An exposed patch of helix and loop poses an awkward chemical problem: a binder must cover its leucines, alanines and prolines while accommodating the charged side chains and backbone groups among them, which otherwise have water as a partner. The target here, a bacterial DUF1931 family protein, presents such a site to a helical minibinder of 76 residues. All structures and outcomes that follow are computed predictions, plausible but untested by experiment.

Target sequence: MLMKVAEFERLFRQAAGLDVDKNDLKRVSDFLRNKLYDLLAVAERNAKYNGRDLIFEPDLPIAKGLQETLQEFRRMDTALELKPVLDALAALPPLDLEVAEDVRNLLPELAGALVVAYARVLKELDPALKNPQTEHHERAERVFNLLL

Starting binder: SRIEKIEREYEEHLRRFRKELLAHYKKKYEEAVAAGASPEELAEINRKYYRTLEEMSKYILEEYEGLIEEEKRRLQ

From the binder's first helix, Arg15 and Lys26 form salt bridges with target Asp53 and Asp96, Leu22 rests against target Leu97 and Glu98, and Tyr29 covers target Pro93 and Pro94. From the second, Asn46 hydrogen-bonds to the target backbone and Tyr49 to target Glu98, while Tyr50 lies on target Leu86 and Ala90.

## Step 1: H24F+E63K

With the starting design as the baseline, H24F+E63K raises predicted affinity. Neither position, one on each helix, steadily touches the target before or after. Binder Lys19 gains a salt bridge with target Asp53, suggesting an indirect effect that cannot be assigned to either mutation alone. Both are carried forward.

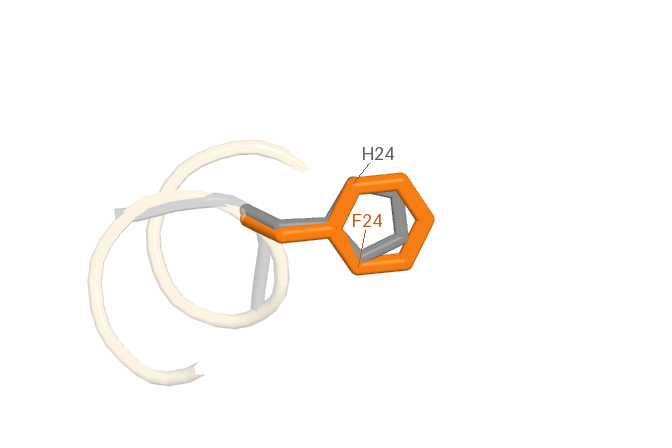
H24F, with no target residue near enough to draw; close-ups show old side chains in gray, new ones in orange and target residues in blue. The close-ups each come from a single predicted structure, whose polar contacts are dashed; the description keeps to bonds found in a majority of the models.

## Step 2: R47M

The R47M change is predicted to hurt binding. On the second helix, arginine and methionine alike only graze target Asp87 and Ala90, but binder Leu22 loses its packing against target Glu98. Removing a positive charge near Asp87 may also carry a cost. Arg47 stays.

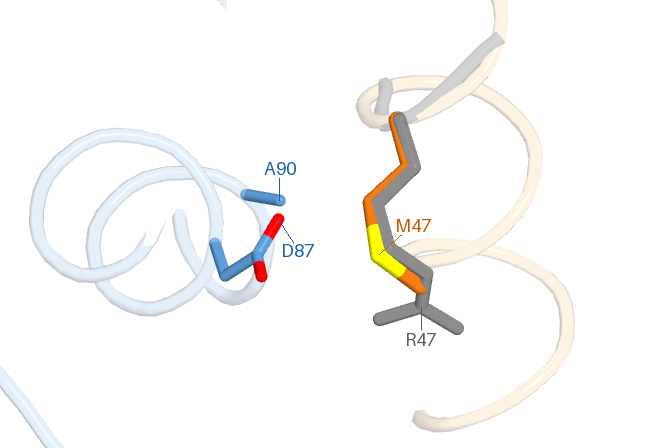
R47M beside target Asp87 and Ala90.

## Step 3: R15A

With R15A, modelled binding moves downward. Alanine cannot replace the salt bridge from Arg15 to target Asp53 and finds no other steady contact. The lost charge pair is the likely cause, and arginine is retained.

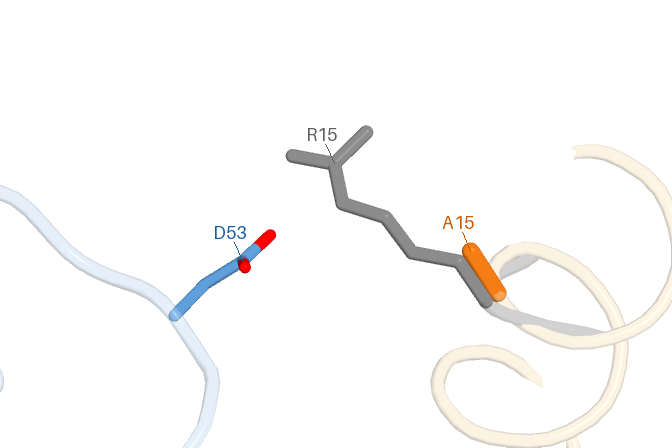
R15A beside target Asp53.

## Step 4: Y29N

For Y29N, we expect weaker binding than for the best design so far. Tyrosine lies across target Pro93 and Pro94, whereas the small, polar asparagine merely brushes Pro94. Proline rings suit aromatic partners, and new packing elsewhere apparently fails to compensate, especially as binder Lys19 loses its salt bridge. Tyr29 stays.

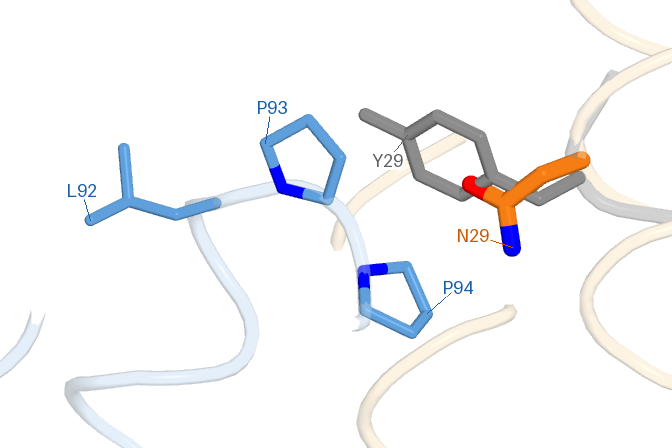
Y29N with target Leu92, Pro93 and Pro94.

## Step 5: R47M+E54S

R47M+E54S is predicted to bind far more loosely than the best design so far. Both original residues are peripheral, with binder Glu54 just reaching target Arg104. The variant cannot be placed reliably, so contacts do not explain why it fares worse than R47M alone. Neither mutation is kept.

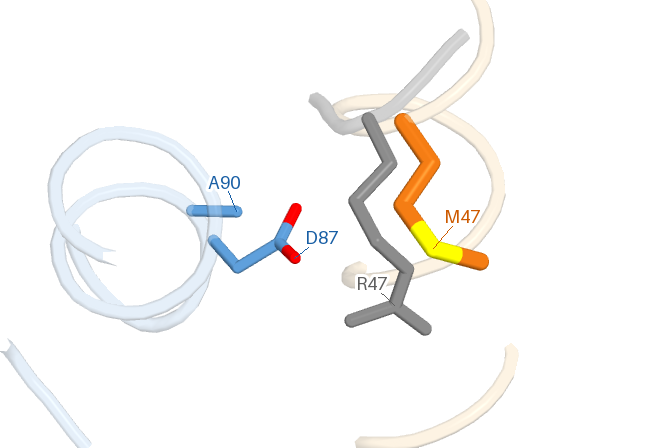
R47M laid onto the earlier design's pose, near target Asp87 and Ala90.

## Step 6: L42N+Y49A

If the binder acquires L42N+Y49A, the complex is expected to be much less stable. On the second helix, Leu42 skims target Ala90 and Tyr49 hydrogen-bonds to target Glu98. Losing that bond is a plausible cause, but the variant has no dependable geometry and the two effects cannot be separated. Both mutations are dropped.

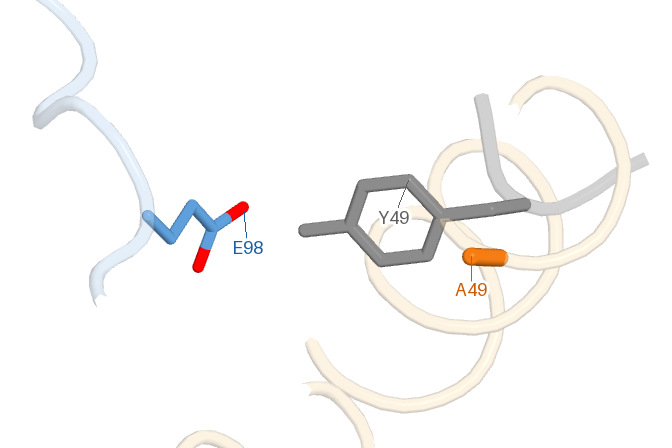
Y49A beside target Glu98.

## Step 7: Y50H

Against the best design so far, Y50H sharply lowers predicted affinity. Tyr50 covers target Leu86 and Ala90, a nonpolar helical surface that the smaller, more polar histidine probably fits poorly. No convincing bound arrangement emerges, and tyrosine remains.

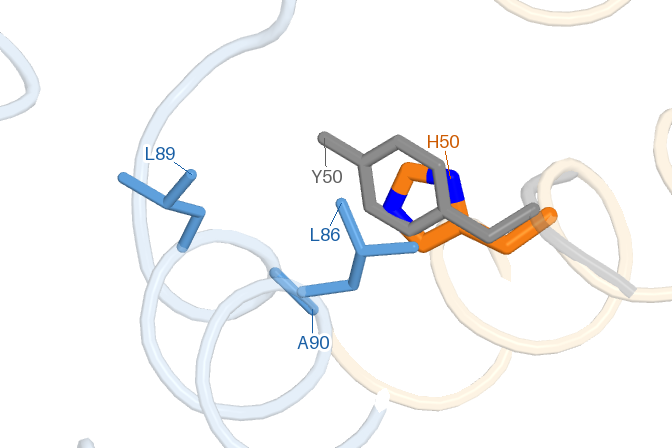
Y50H laid onto the earlier pose, with target Leu86, Leu89 and Ala90.

## Step 8: L53F

The L53F change hurts computed binding. Binder Leu53, on the second helix, sits against target Glu98, which phenylalanine hardly touches. The binder shifts, perhaps to accommodate the ring: its Arg18 gains hydrogen bonds to the backbone of target Leu95 and Asp96, but its Lys19 loses the salt bridge and its Leu22 leaves target Leu97 and Glu98. Leu53 is retained.

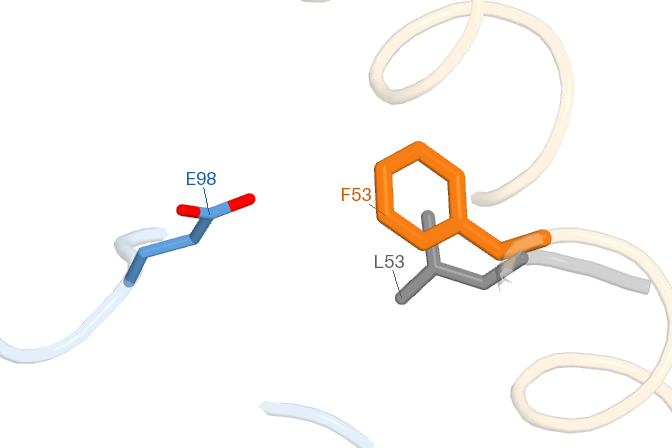
L53F near target Glu98, with the old binder laid onto the new pose.

## Step 9: E54I

With E54I, predicted binding moves upward. Binder Glu54 makes only marginal contact with target Arg104, whereas isoleucine settles against target Leu86, probably extending the nonpolar patch formed by binder Tyr50. Binder Arg18 also gains packing against target Glu98. E54I joins the best design so far.

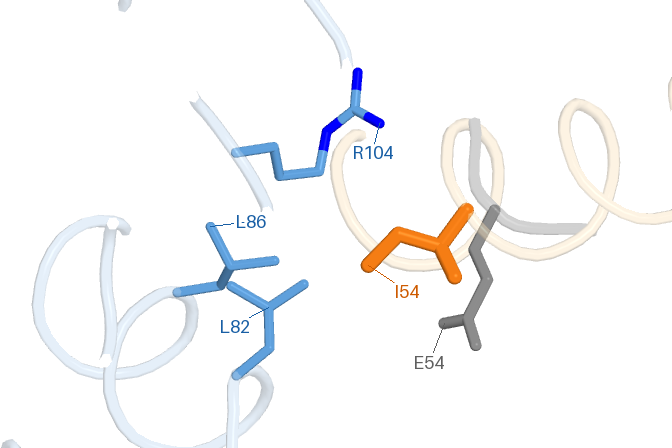
E54I with target Leu82, Leu86 and Arg104.

## Step 10: R18K+Y50W

For R18K+Y50W, we expect much weaker binding than for the best design so far. The pair alters both Arg18, which leans from the first helix onto target Leu54 and Glu98, and Tyr50, over target Leu86 and Ala90. Tryptophan may be too bulky, but the variant's placement is uncertain and lysine could share the blame. Neither is kept.

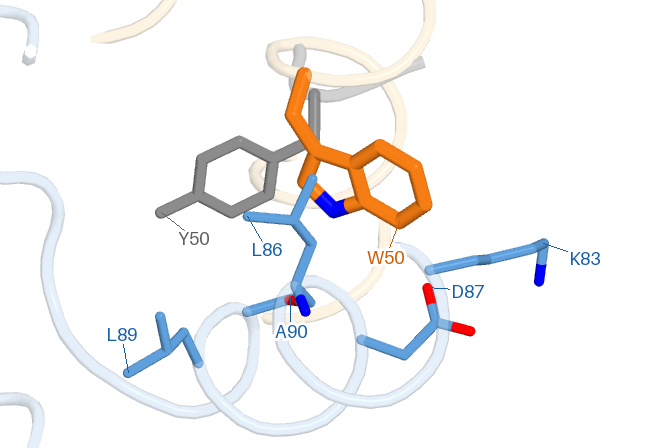
Y50W laid onto the earlier pose, with target Lys83, Leu86, Asp87, Leu89 and Ala90.

## Step 11: Y29F

Y29F is modelled as a far looser binder than the best design so far. Phenylalanine preserves the ring that covers target Pro93 and Pro94, yet no reliable complex results. The hydroxyl therefore seems to matter, although the contacts do not show why. Tyr29 stays.

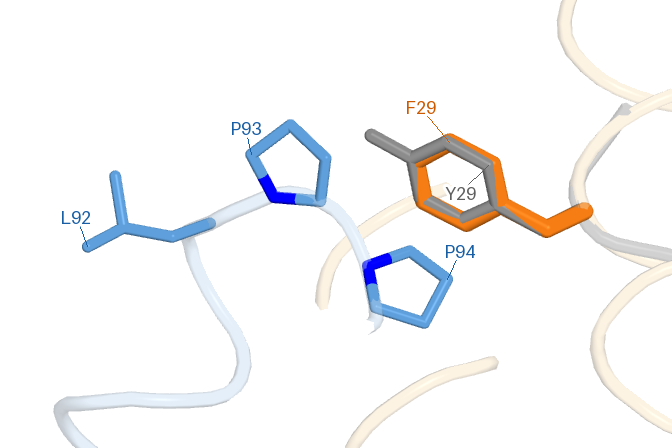
Y29F laid onto the earlier pose, with target Leu92, Pro93 and Pro94.

## Step 12: Y49E

If the binder acquires Y49E, the predicted complex is much less stable. Tyr49 touches target Glu98 only lightly at this stage, and the variant has no trustworthy placement. Glutamate removes the ring and would bring like charges together, either of which could explain the loss. The mutation is discarded.

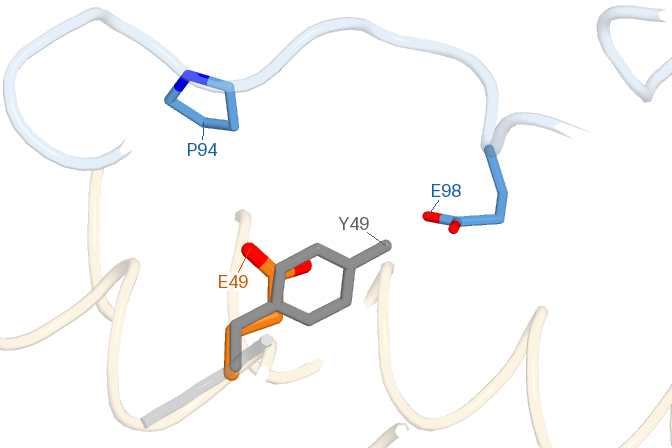
Y49E laid onto the earlier pose, with target Pro94 and Glu98.

## Step 13: R18Y

Relative to the best design so far, R18Y greatly raises predicted affinity. Tyrosine preserves arginine's packing against target Leu54 and Glu98 and adds a hydrogen bond to target Arg104. A neutral ring whose hydroxyl can accept that bond probably suits this spot better than another positive charge. Tyr18 is carried forward.

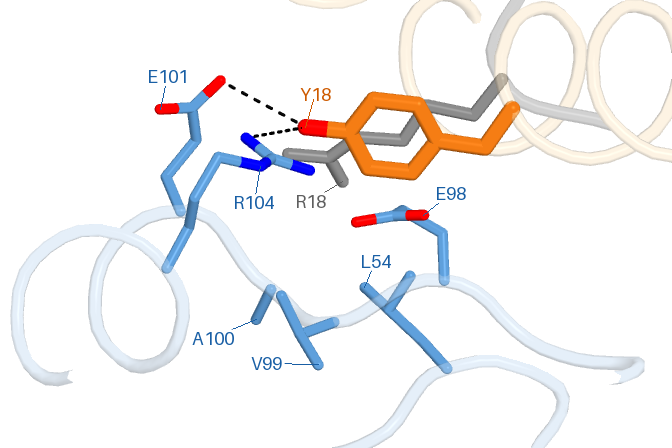
R18Y among target residues including Leu54, Glu98 and Arg104.

## Step 14: A23E+N46Y

The A23E+N46Y change is roughly neutral for predicted binding. Position 23, on the first helix, has no steady target contact either way. Asn46 hydrogen-bonds to the backbone of target Ala90 and Leu92, whereas tyrosine holds no lasting contact and the binder docks differently. The contacts leave the even outcome unexplained, and the pair is not adopted.

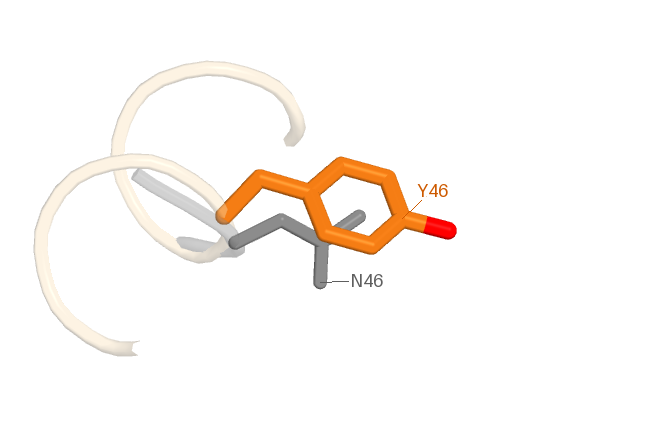
N46Y with the old binder laid onto the new pose and no target residue near enough to draw.

## Step 15: L42E

With L42E, modelled binding stays about level. Leucine's glancing contact with target Ala90 disappears and glutamate makes no steady replacement, suggesting that this edge position contributes little. Leu42 remains.

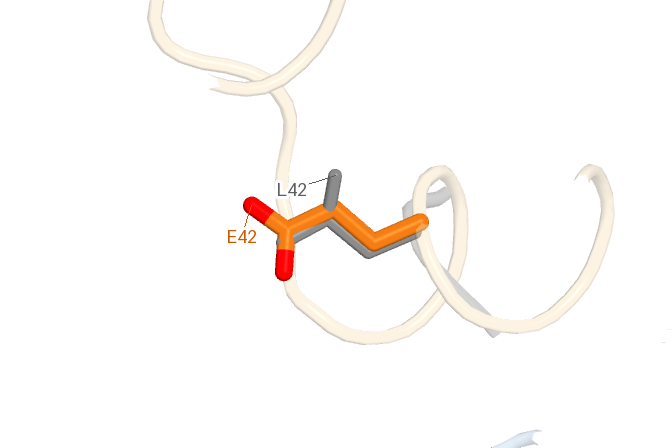
L42E, with no target residue near enough to draw.

## Step 16: Y18A+A43L

For Y18A+A43L, we expect weaker binding than for the best design so far. Ala18 still meets target Glu98 but gives up target Leu54 and the hydrogen bond to Arg104. On the second helix, Leu43 presses against target Ala90 and Ala91, which alanine scarcely reaches. The losses at position 18 seem to outweigh this and other new packing, and neither mutation is kept.

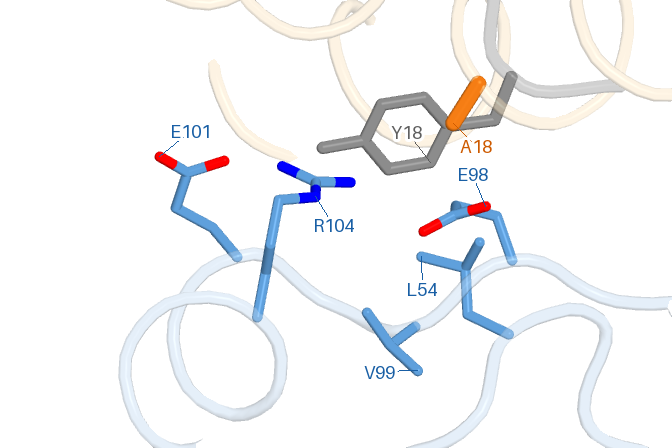
Y18A with target Leu54, Glu98, Val99, Glu101 and Arg104.

## Step 17: K5R+Y18R

K5R+Y18R is predicted to bind far more loosely than the best design so far. Position 5, early in the first helix, has no steady target contact with either residue. Arg18 keeps the packing against target Leu54 and Glu98 but lacks the hydrogen bond to Arg104. Since step 13 isolates the opposite exchange, this reversal is the probable cause. Both mutations are dropped.

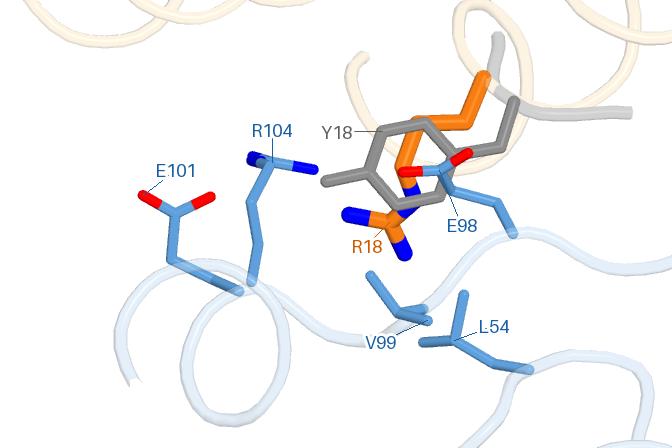
Y18R with target Leu54, Glu98, Val99, Glu101 and Arg104.

## What the target wants

The best design overall comes from step 13 and carries H24F+E63K+E54I+R18Y. Its interface is modelled with confidence, and its predicted binding is far better than the starting design's.

Final binder: SRIEKIEREYEEHLRRFYKELLAFYKKKYEEAVAAGASPEELAEINRKYYRTLIEMSKYILEKYEGLIEEEKRRLQ

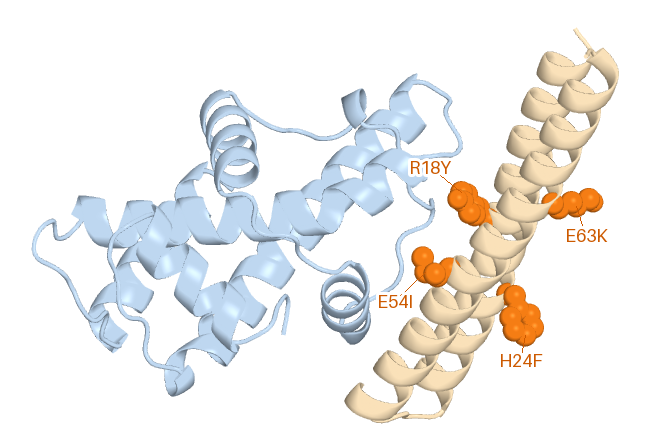
The final complex, with the target pale blue, the binder pale orange and side chains that differ from the start as orange spheres.

On the binder's first helix, the predictions favor positive charges at 15 and 19 for target Asp53, and at 26 for target Asp96, with Leu22 against the target loop. They favor tyrosine at 18, combining packing with a hydrogen bond to target Arg104, and tyrosine at 29, over the target's prolines.

On the second helix, they favor Tyr49 and Leu53 at target Glu98, and Tyr50 and Ile54 over target Leu86. Binder Asn46 satisfies the target backbone in this arrangement, although a differently docked variant does about as well without it, and position 42 tolerates glutamate.

The predictions argue against alanine at 15, methionine at 47, glutamate at 49 and phenylalanine at 53. They especially disfavor replacing the interface tyrosines, even with rings as similar as phenylalanine at 29 or histidine at 50.